# Reshaping a nanobody against a DUF2203 family protein

A tryptophan sits in a loop of the DUF2203 family protein from Ignavibacteria, beside a helical surface that mixes nonpolar side chains with glutamates. This is the site our nanobody faces. All structures and binding effects here come from a computer model, not from experiments.

The target sequence: MNEIKNFTIEEANKTLPYVKNIVRDILVTGTISRDLSLDPAKSKQNSLQIEKLAERINSLIEELESIGCYYKDWSFNVGLVDFPAMIDGNKVLLCWRSDEDEVKYYHDYSSGYAGRKLILEELIHSKIL

The starting nanobody: QVQLVESGGGSVQAGGSLRLSCAASGSLSSFKRLAWFRQAPGKGREGVAVIYRGKTYLDAVKGRFTISQDNAKNTLYLQMNSLKPEDTAMYYCAARLVFGDPDSLGLEEAYDYWGQGTQVTVSS

Structure prediction before any mutation:
């Protein structure tokens, strides 16, 4: 039985330095893997290395999941992480993009990143979050 | 080095069945995501069925199509039953080595390895 952890805004931002380190490693490793994949002259030679890099990335994604966060990018150009949360009794996802210095956006489960909204100041000051 | 080759396409009357196969040159068990996509004339590719921790299907094919993999034969399958003319398309298998966002399961850009496709034509 897996219970989804719900973060407050404060918890998400306290966790963020750790999340940032993992995401940085994902992006670096993913970029190396993509560059090796795009070199057709060495694709056979690189096959084992690409598989090992994929194992590394998968470990890092599992590490995020172990603390309750979900890696939401597939391209390795920019990292996206969701933190499950509750706002006014509704399930939402706090959303962080790797070029942002803090967790300050959220979206509902159905709209995803495209529907992200800024967390209002009154919600930030509330102990309910 | 990983190559995916589809087979099993063809022409069939509405209501019929086909089983598509995708043979892999590398180990299928290494992939974290295995999928079938389809592309009808004049349309973009759309995800049909995906194995990613579990199985997910396009709503239009739920209950009619079944994705499965046979690691001993190193082959991905798509069993297609109760076929309809709107299922007419080029069908592709696709794979990815890395976990990813479940919201990207149907996005062709999220897959790294592709077959050349096999045509399925369903006549009324």
């Amino acid at each position: 039985m897996n219970e989804i952890k719900n973060f407050t805004i404060e918890e998400a931002n306290k966790t963020l330095p750790y999340v940032k380190n993992i995401v940085r490693d994902i992006l670096v490793t993913g970029t190396i893997s993509r560059d090796l994949s795009l070199d057709p002259a060495k694709s056979k030679q690189n096959s084992l290395q690409i598989e090992k890099l994929a194992e590394r990335i998968n470990s890092l994604i599992e590490e995020l999941e172990s603390i309750g966060c979900y890696y939401k990018d597939w391209s390795f150009n920019v990292g996206l992480v969701d933190f499950p949360a509750m706002i006014d009794g509704n399930k939402v996802l706090l959303c962080w993009r790797s070029d942002e210095d803090e967790v300050k956006y959220y979206h509902d489960y159905s709209s995803g990143y495209a529907g992200r909204k800024l967390i209002l100041e009154e919600l930030i000051h509330s102990k309910i979050l | 080095q990983v190559q995916l080759v589809e087979s099993g396409g063809g022409s069939v009357q509405a209501g019929g069945s086909l089983r598509l196969s995708c043979a892999a040159s590398g180990s299928l068990s290494s992939f974290k995501r295995l999928a079938w996509f389809r592309q009808a004339p004049g349309k973009g590719r759309e995800g049909v069925a995906v194995i990613y921790r579990g199985k997910t299907y396009l709503d239009a094919v739920k209950g009619r199509f079944t994705i499965s993999q046979d690691n001993a034969k190193n082959t991905l399958y798509l069993q297609m039953n109760s076929l309809k003319p709107e299922d007419t398309a080029m069908y592709y298998c696709a794979a990815r080595l890395v976990f990813g966002d479940p919201d990207s399961l149907g996005l062709e850009e999220a897959y790294d390895y592709w077959g050349q496709g096999t045509q399925v034509t369903v006549s009324s």

Numbering is sequential along each chain, with no antibody scheme. The binder's third variable loop, CDR3, reaches from the target helix around N58 to that tryptophan, W74, while CDR1 and CDR2 touch the helix. Each candidate alters the working design, the best so far. Changed residues always belong to the binder.

## Candidate 1: R96L and F99A

In CDR3, R96 hydrogen-bonds to the backbone of target W74. F99 rests against target N58, I61 and E62, its backbone bonding to N58. What if both become smaller and aliphatic?

Prediction: Affinity decreases sharply. The model finds no reliable placement for the binder, perhaps because it loses support at both loop and helix.

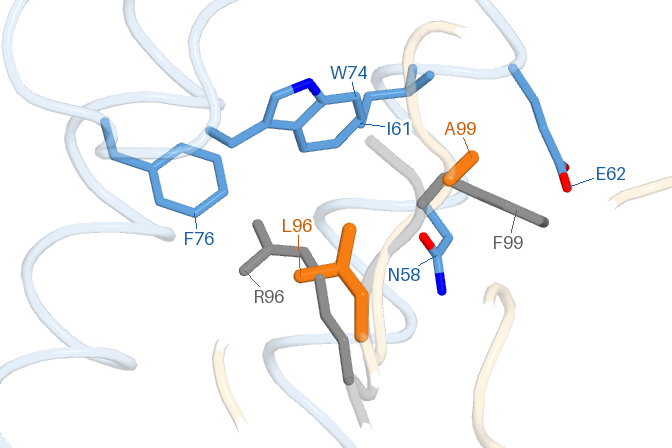
F99A and R96L near target N58, I61, E62, W74 and F76, with old side chains gray, new ones orange and target residues blue. These views use one predicted model apiece and draw its polar contacts as dashes; a bond that most other predictions lack is treated as absent in the text.

## Candidate 2: F99L and L107F

F99 lies on the target helix, while CDR3's L107 has no lasting contact. Can they trade side chains?

Prediction: The swap is very harmful, leaving the bound position uncertain. Leucine may not replace the ring's broad surface, though bulk at 107 could also matter.

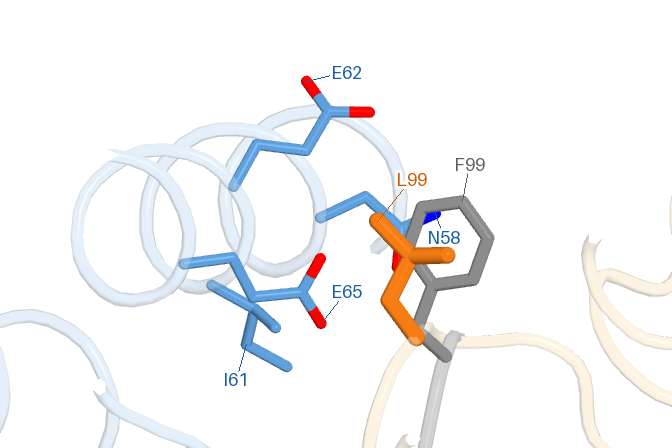
F99L beside target N58, I61, E62 and E65.

## Candidate 3: R53S and R96K

R53 in CDR2 forms a salt bridge with target E65, and R96 bonds to the target loop. How do serine and lysine compare?

Prediction: Affinity falls steeply, and no convincing complex forms. Serine cannot pair charges with E65, and lysine may not reproduce arginine's hydrogen-bond geometry.

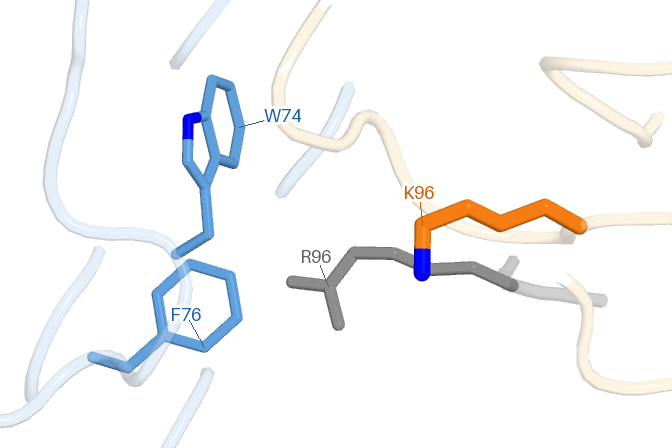
R96K near target W74 and F76.

## Candidate 4: L97M and D101N

In CDR3, L97 touches target A54 and bonds to N58 through its backbone, while D101 pairs with target K72. What do flexible methionine and neutral asparagine bring?

Prediction: They do substantial harm. The binder's placement becomes unreliable, plausibly because the charge opposite K72 is gone, although methionine's effect cannot be separated.

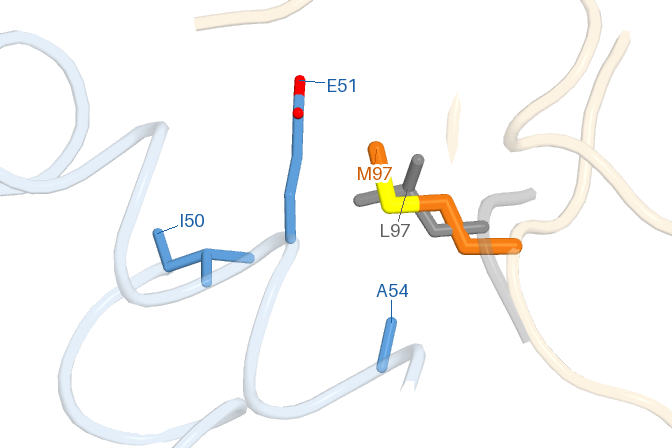
L97M beside target I50, E51 and A54.

## Candidate 5: P102R and Y113H

Neither of these CDR3 residues touches the target consistently. What follows when they become arginine and histidine?

Prediction: Affinity decreases greatly, with no settled binding mode. The contacts do not explain this, though proline may help shape the loop.

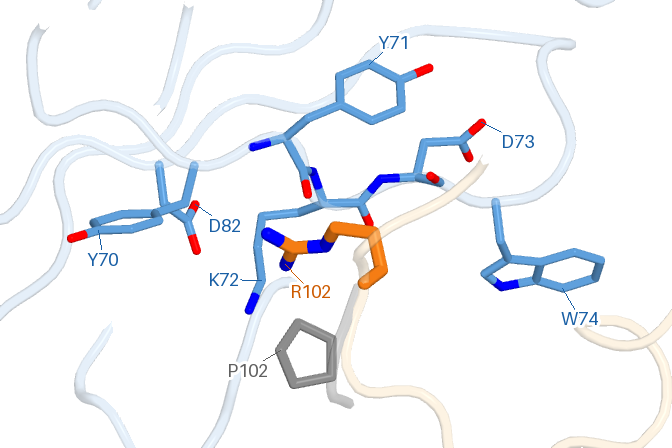
P102R overlaid on the earlier design's pose, with target Y70, Y71, K72, D73, W74 and D82.

## Candidate 6: F99I and L107Q

F99 covers target N58, I61 and E62, whereas L107 has no regular partner. Do branched isoleucine and polar glutamine suit these places?

Prediction: The pair is strongly harmful, and the model cannot place the binder with confidence. As with leucine, being hydrophobic may not be enough at 99.

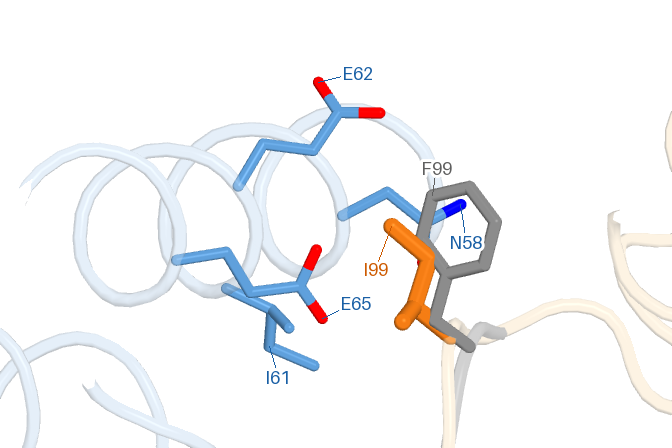
F99I near target N58, I61, E62 and E65.

## Candidate 7: R96L and P102L

R96 reaches the backbone of target W74, and P102 makes no sustained contact. What does leucine do at both?

Prediction: A large drop in affinity follows, without a dependable complex. Losing a hydrogen-bond donor, loosening the loop, or both could be responsible.

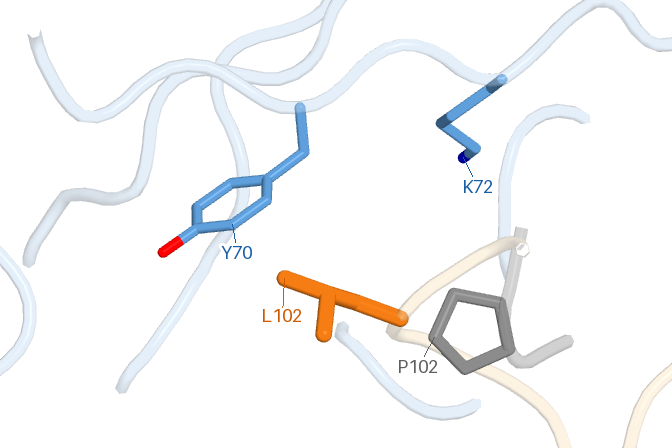
P102L beside target Y70 and K72.

## Candidate 8: R53K and Y57Q

In CDR2, R53 pairs with target E65, while Y57 has no stable contact. How do lysine and glutamine fare?

Prediction: Affinity increases, and both changes enter the working design. K53 keeps the salt bridge, suggesting that either positive side chain serves, and Q57 gains no partner. The contacts leave the improvement unexplained.

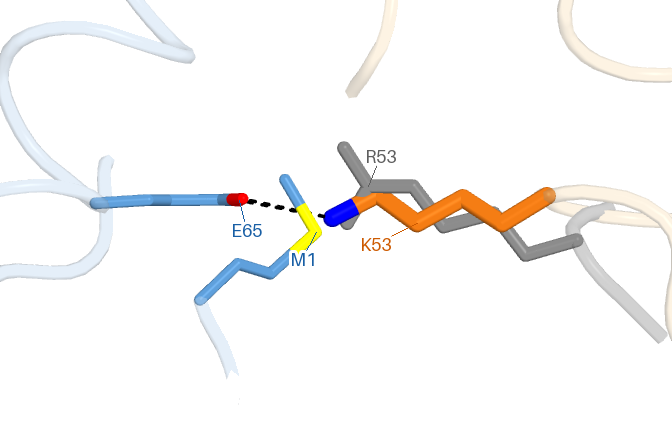
R53K with target M1 and E65.

## Candidate 9: K53I and L107R

K53 now bridges to target E65, and L107 grazes target W74. What if 53 turns nonpolar and 107 positive?

Prediction: This is very harmful, and the binding mode becomes uncertain. Isoleucine offers E65 no countercharge, a likely cost, though R107 may contribute.

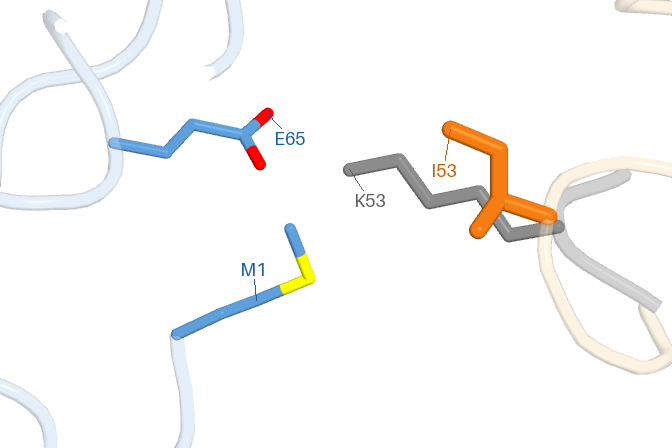
K53I superimposed on the earlier design's pose, with target M1 and E65.

## Candidate 10: K32S and F99T

K32 in CDR1 leans on target N58, as does F99, which also meets I61 and E62. How do small polar side chains perform here?

Prediction: Affinity decreases steeply. No trustworthy arrangement emerges, possibly because serine and threonine cover too little of the helix.

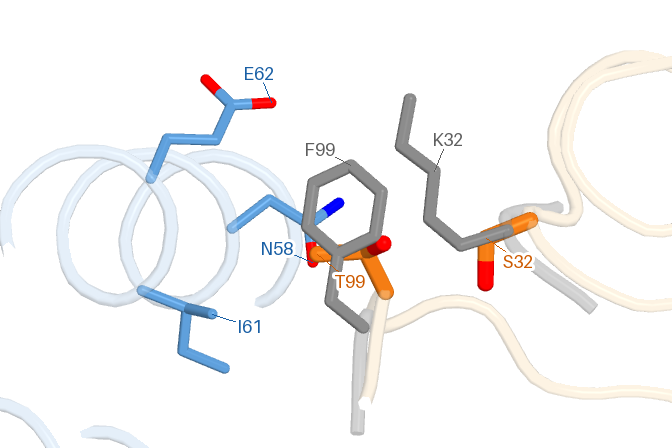
F99T and K32S near target N58, I61 and E62.

## Candidate 11: D101E and L107Y

D101 forms a salt bridge with target K72, and L107 brushes target W74. What happens when both grow?

Prediction: The changes are highly harmful, leaving the binder without a clear position. Glutamate preserves the charge, so its extra length or tyrosine's bulk may be the trouble.

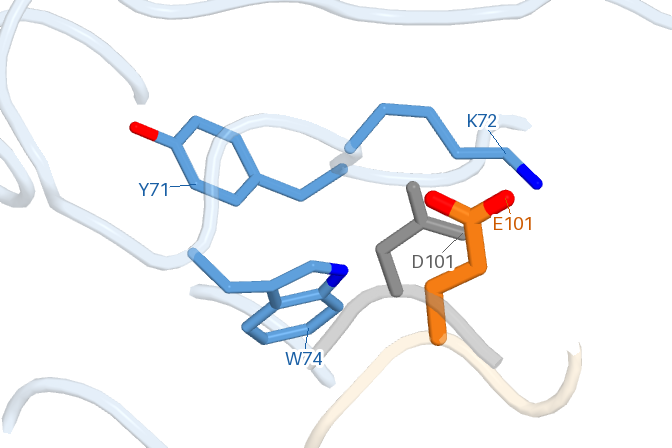
D101E beside target Y71, K72 and W74.

## Candidate 12: L97I and D101S

L97 sits against target A54, and D101 against target K72. What comes of isoleucine and serine?

Prediction: Affinity drops a long way, and the complex is poorly defined. Serine removes the charge, while isoleucine's branching near the backbone might disturb the bond to target N58.

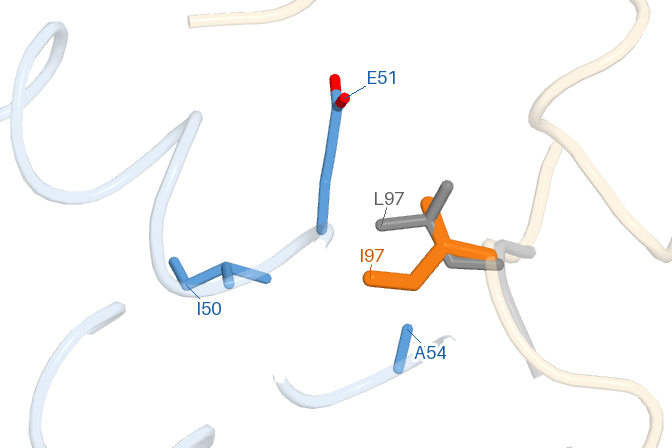
L97I laid over the earlier design's pose, with target I50, E51 and A54.

## Candidate 13: G100N and D101S

G100 in CDR3 just skims target Y71, next to D101's pairing with target K72. How does the loop respond to asparagine and serine?

Prediction: The harm is severe, with no credible placement. Besides the lost charge, the loop may need a backbone shape that glycine adopts more easily.

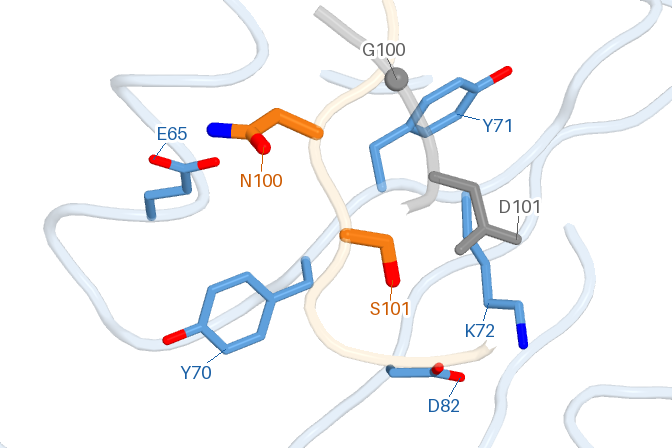
D101S and G100N among target E65, Y70, Y71, K72 and D82.

## Candidate 14: R96G and P102E

R96 bonds to target W74, while P102 lacks a steady partner. What do glycine and glutamate do there?

Prediction: Affinity decreases, though less than in the earlier losses. Neither new residue holds a contact. Binder V98 gains packing against W74, but K32 leaves target N58, K53 loses E65, and F99 loses I61. This suggests that CDR3 helps position the other loops too.

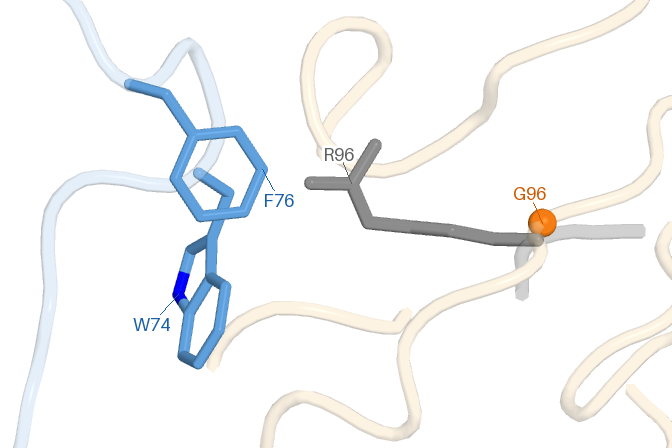
R96G near target W74 and F76.

## Candidate 15: K53R and L58G

K53 pairs with target E65, and L58, also in CDR2, has no persistent contact. What if arginine returns alongside a glycine?

Prediction: The combination is helpful and becomes the working design, retaining Q57. R53 bridges to E65, G58 has no steady contact, and binder D103 loses its salt bridge with target K72. Glycine might let CDR2 settle better, but neither change is tested alone.

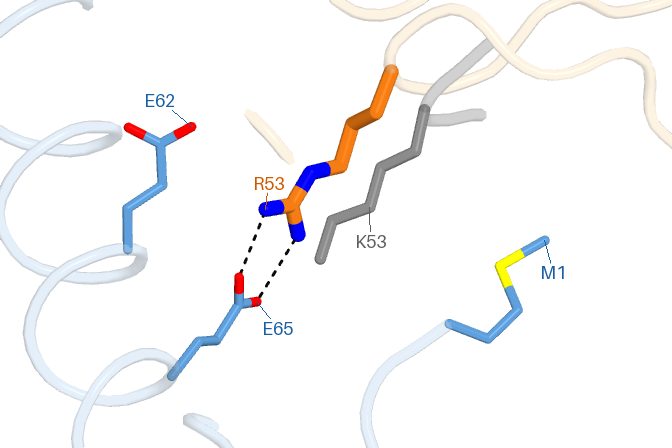
K53R with target M1, E62 and E65.

## Candidate 16: S27K and L97F

S27 in CDR1 makes no regular contact. L97 now touches target E51 and A54, with its backbone bonded to N58. What is the effect of lysine and phenylalanine?

Prediction: Affinity increases, and both changes are kept. F97 preserves those contacts, while K27 finds no lasting partner. The binder shifts, and its V98 leaves target F76. A broader ring may fit well over small A54, although K27's charge could also help near an acidic helix.

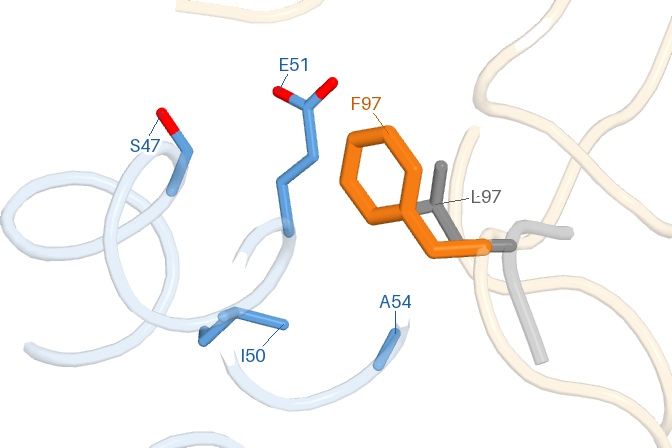
L97F beside target S47, I50, E51 and A54.

## Candidate 17: K32D and D101M

In the shifted complex, K32 only brushes target N58, and D101 rests on target W74. What do aspartate at 32 and methionine at 101 offer?

Prediction: They are very harmful, and no reliable complex remains. D32 may be repelled by the helix's glutamates, or D101 may support the loop's shape even without its salt bridge.

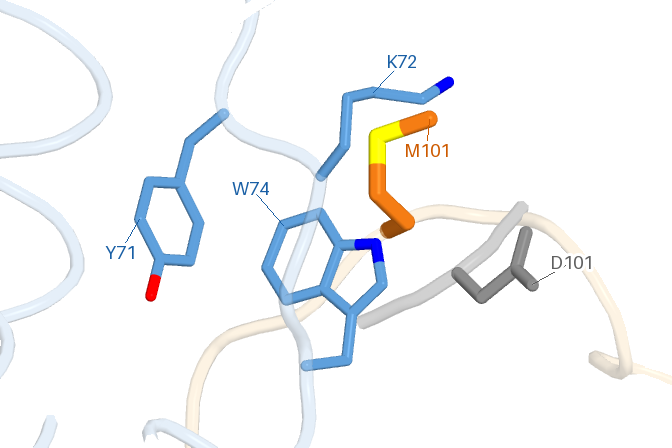
D101M placed on the earlier design's pose, with target Y71, K72 and W74.

## The resulting design

Candidate 16 is the best overall, with a confidently modelled interface and much better predicted binding than the start. It carries S27K, Y57Q, L58G and L97F, with position 53 back at arginine.

Its sequence: QVQLVESGGGSVQAGGSLRLSCAASGKLSSFKRLAWFRQAPGKGREGVAVIYRGKTQGDAVKGRFTISQDNAKNTLYLQMNSLKPEDTAMYYCAARFVFGDPDSLGLEEAYDYWGQGTQVTVSS

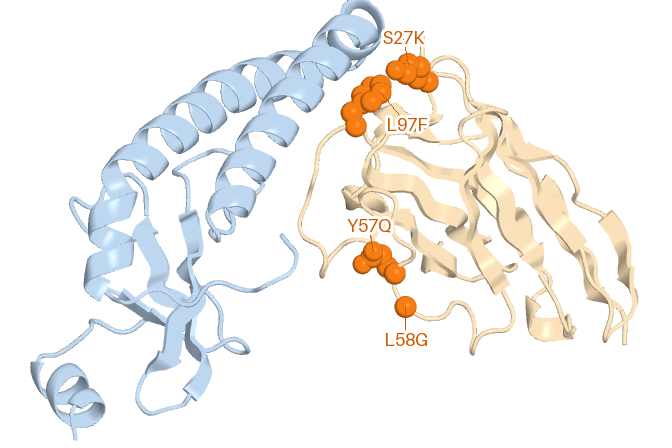
The final complex, with the target pale blue, the binder pale orange and side chains that differ from the start as orange spheres.

## What this target wants from a binder

The predictions favor a hydrophobic CDR3 stretch along the target helix. Binder F97 covers target E51 and A54, V98 meets A54 and I57, and F99 spans N58, I61, E62 and W74. The backbones of 97 and 99 hydrogen-bond to target N58, so loop shape probably matters alongside side-chain chemistry. Position 97 accepts leucine or phenylalanine, whereas every candidate replacing F99 with something smaller fares far worse.

They also favor arginine or lysine at binder position 53, facing target E65; the final R53 reaches E62 as well. At the edges, binder S30 hydrogen-bonds to target E51, and framework Q1 rests against target K44.

The modelled results argue against removing the positive charge at 32 or 53, or replacing R96, G100, D101, P102 or L107, even where direct contact is slight. Because changes always come in pairs, these cautions do not prove any single residue essential. Binder positions 27, 57 and 58, which lack steady target contacts, appear to offer more room for variation.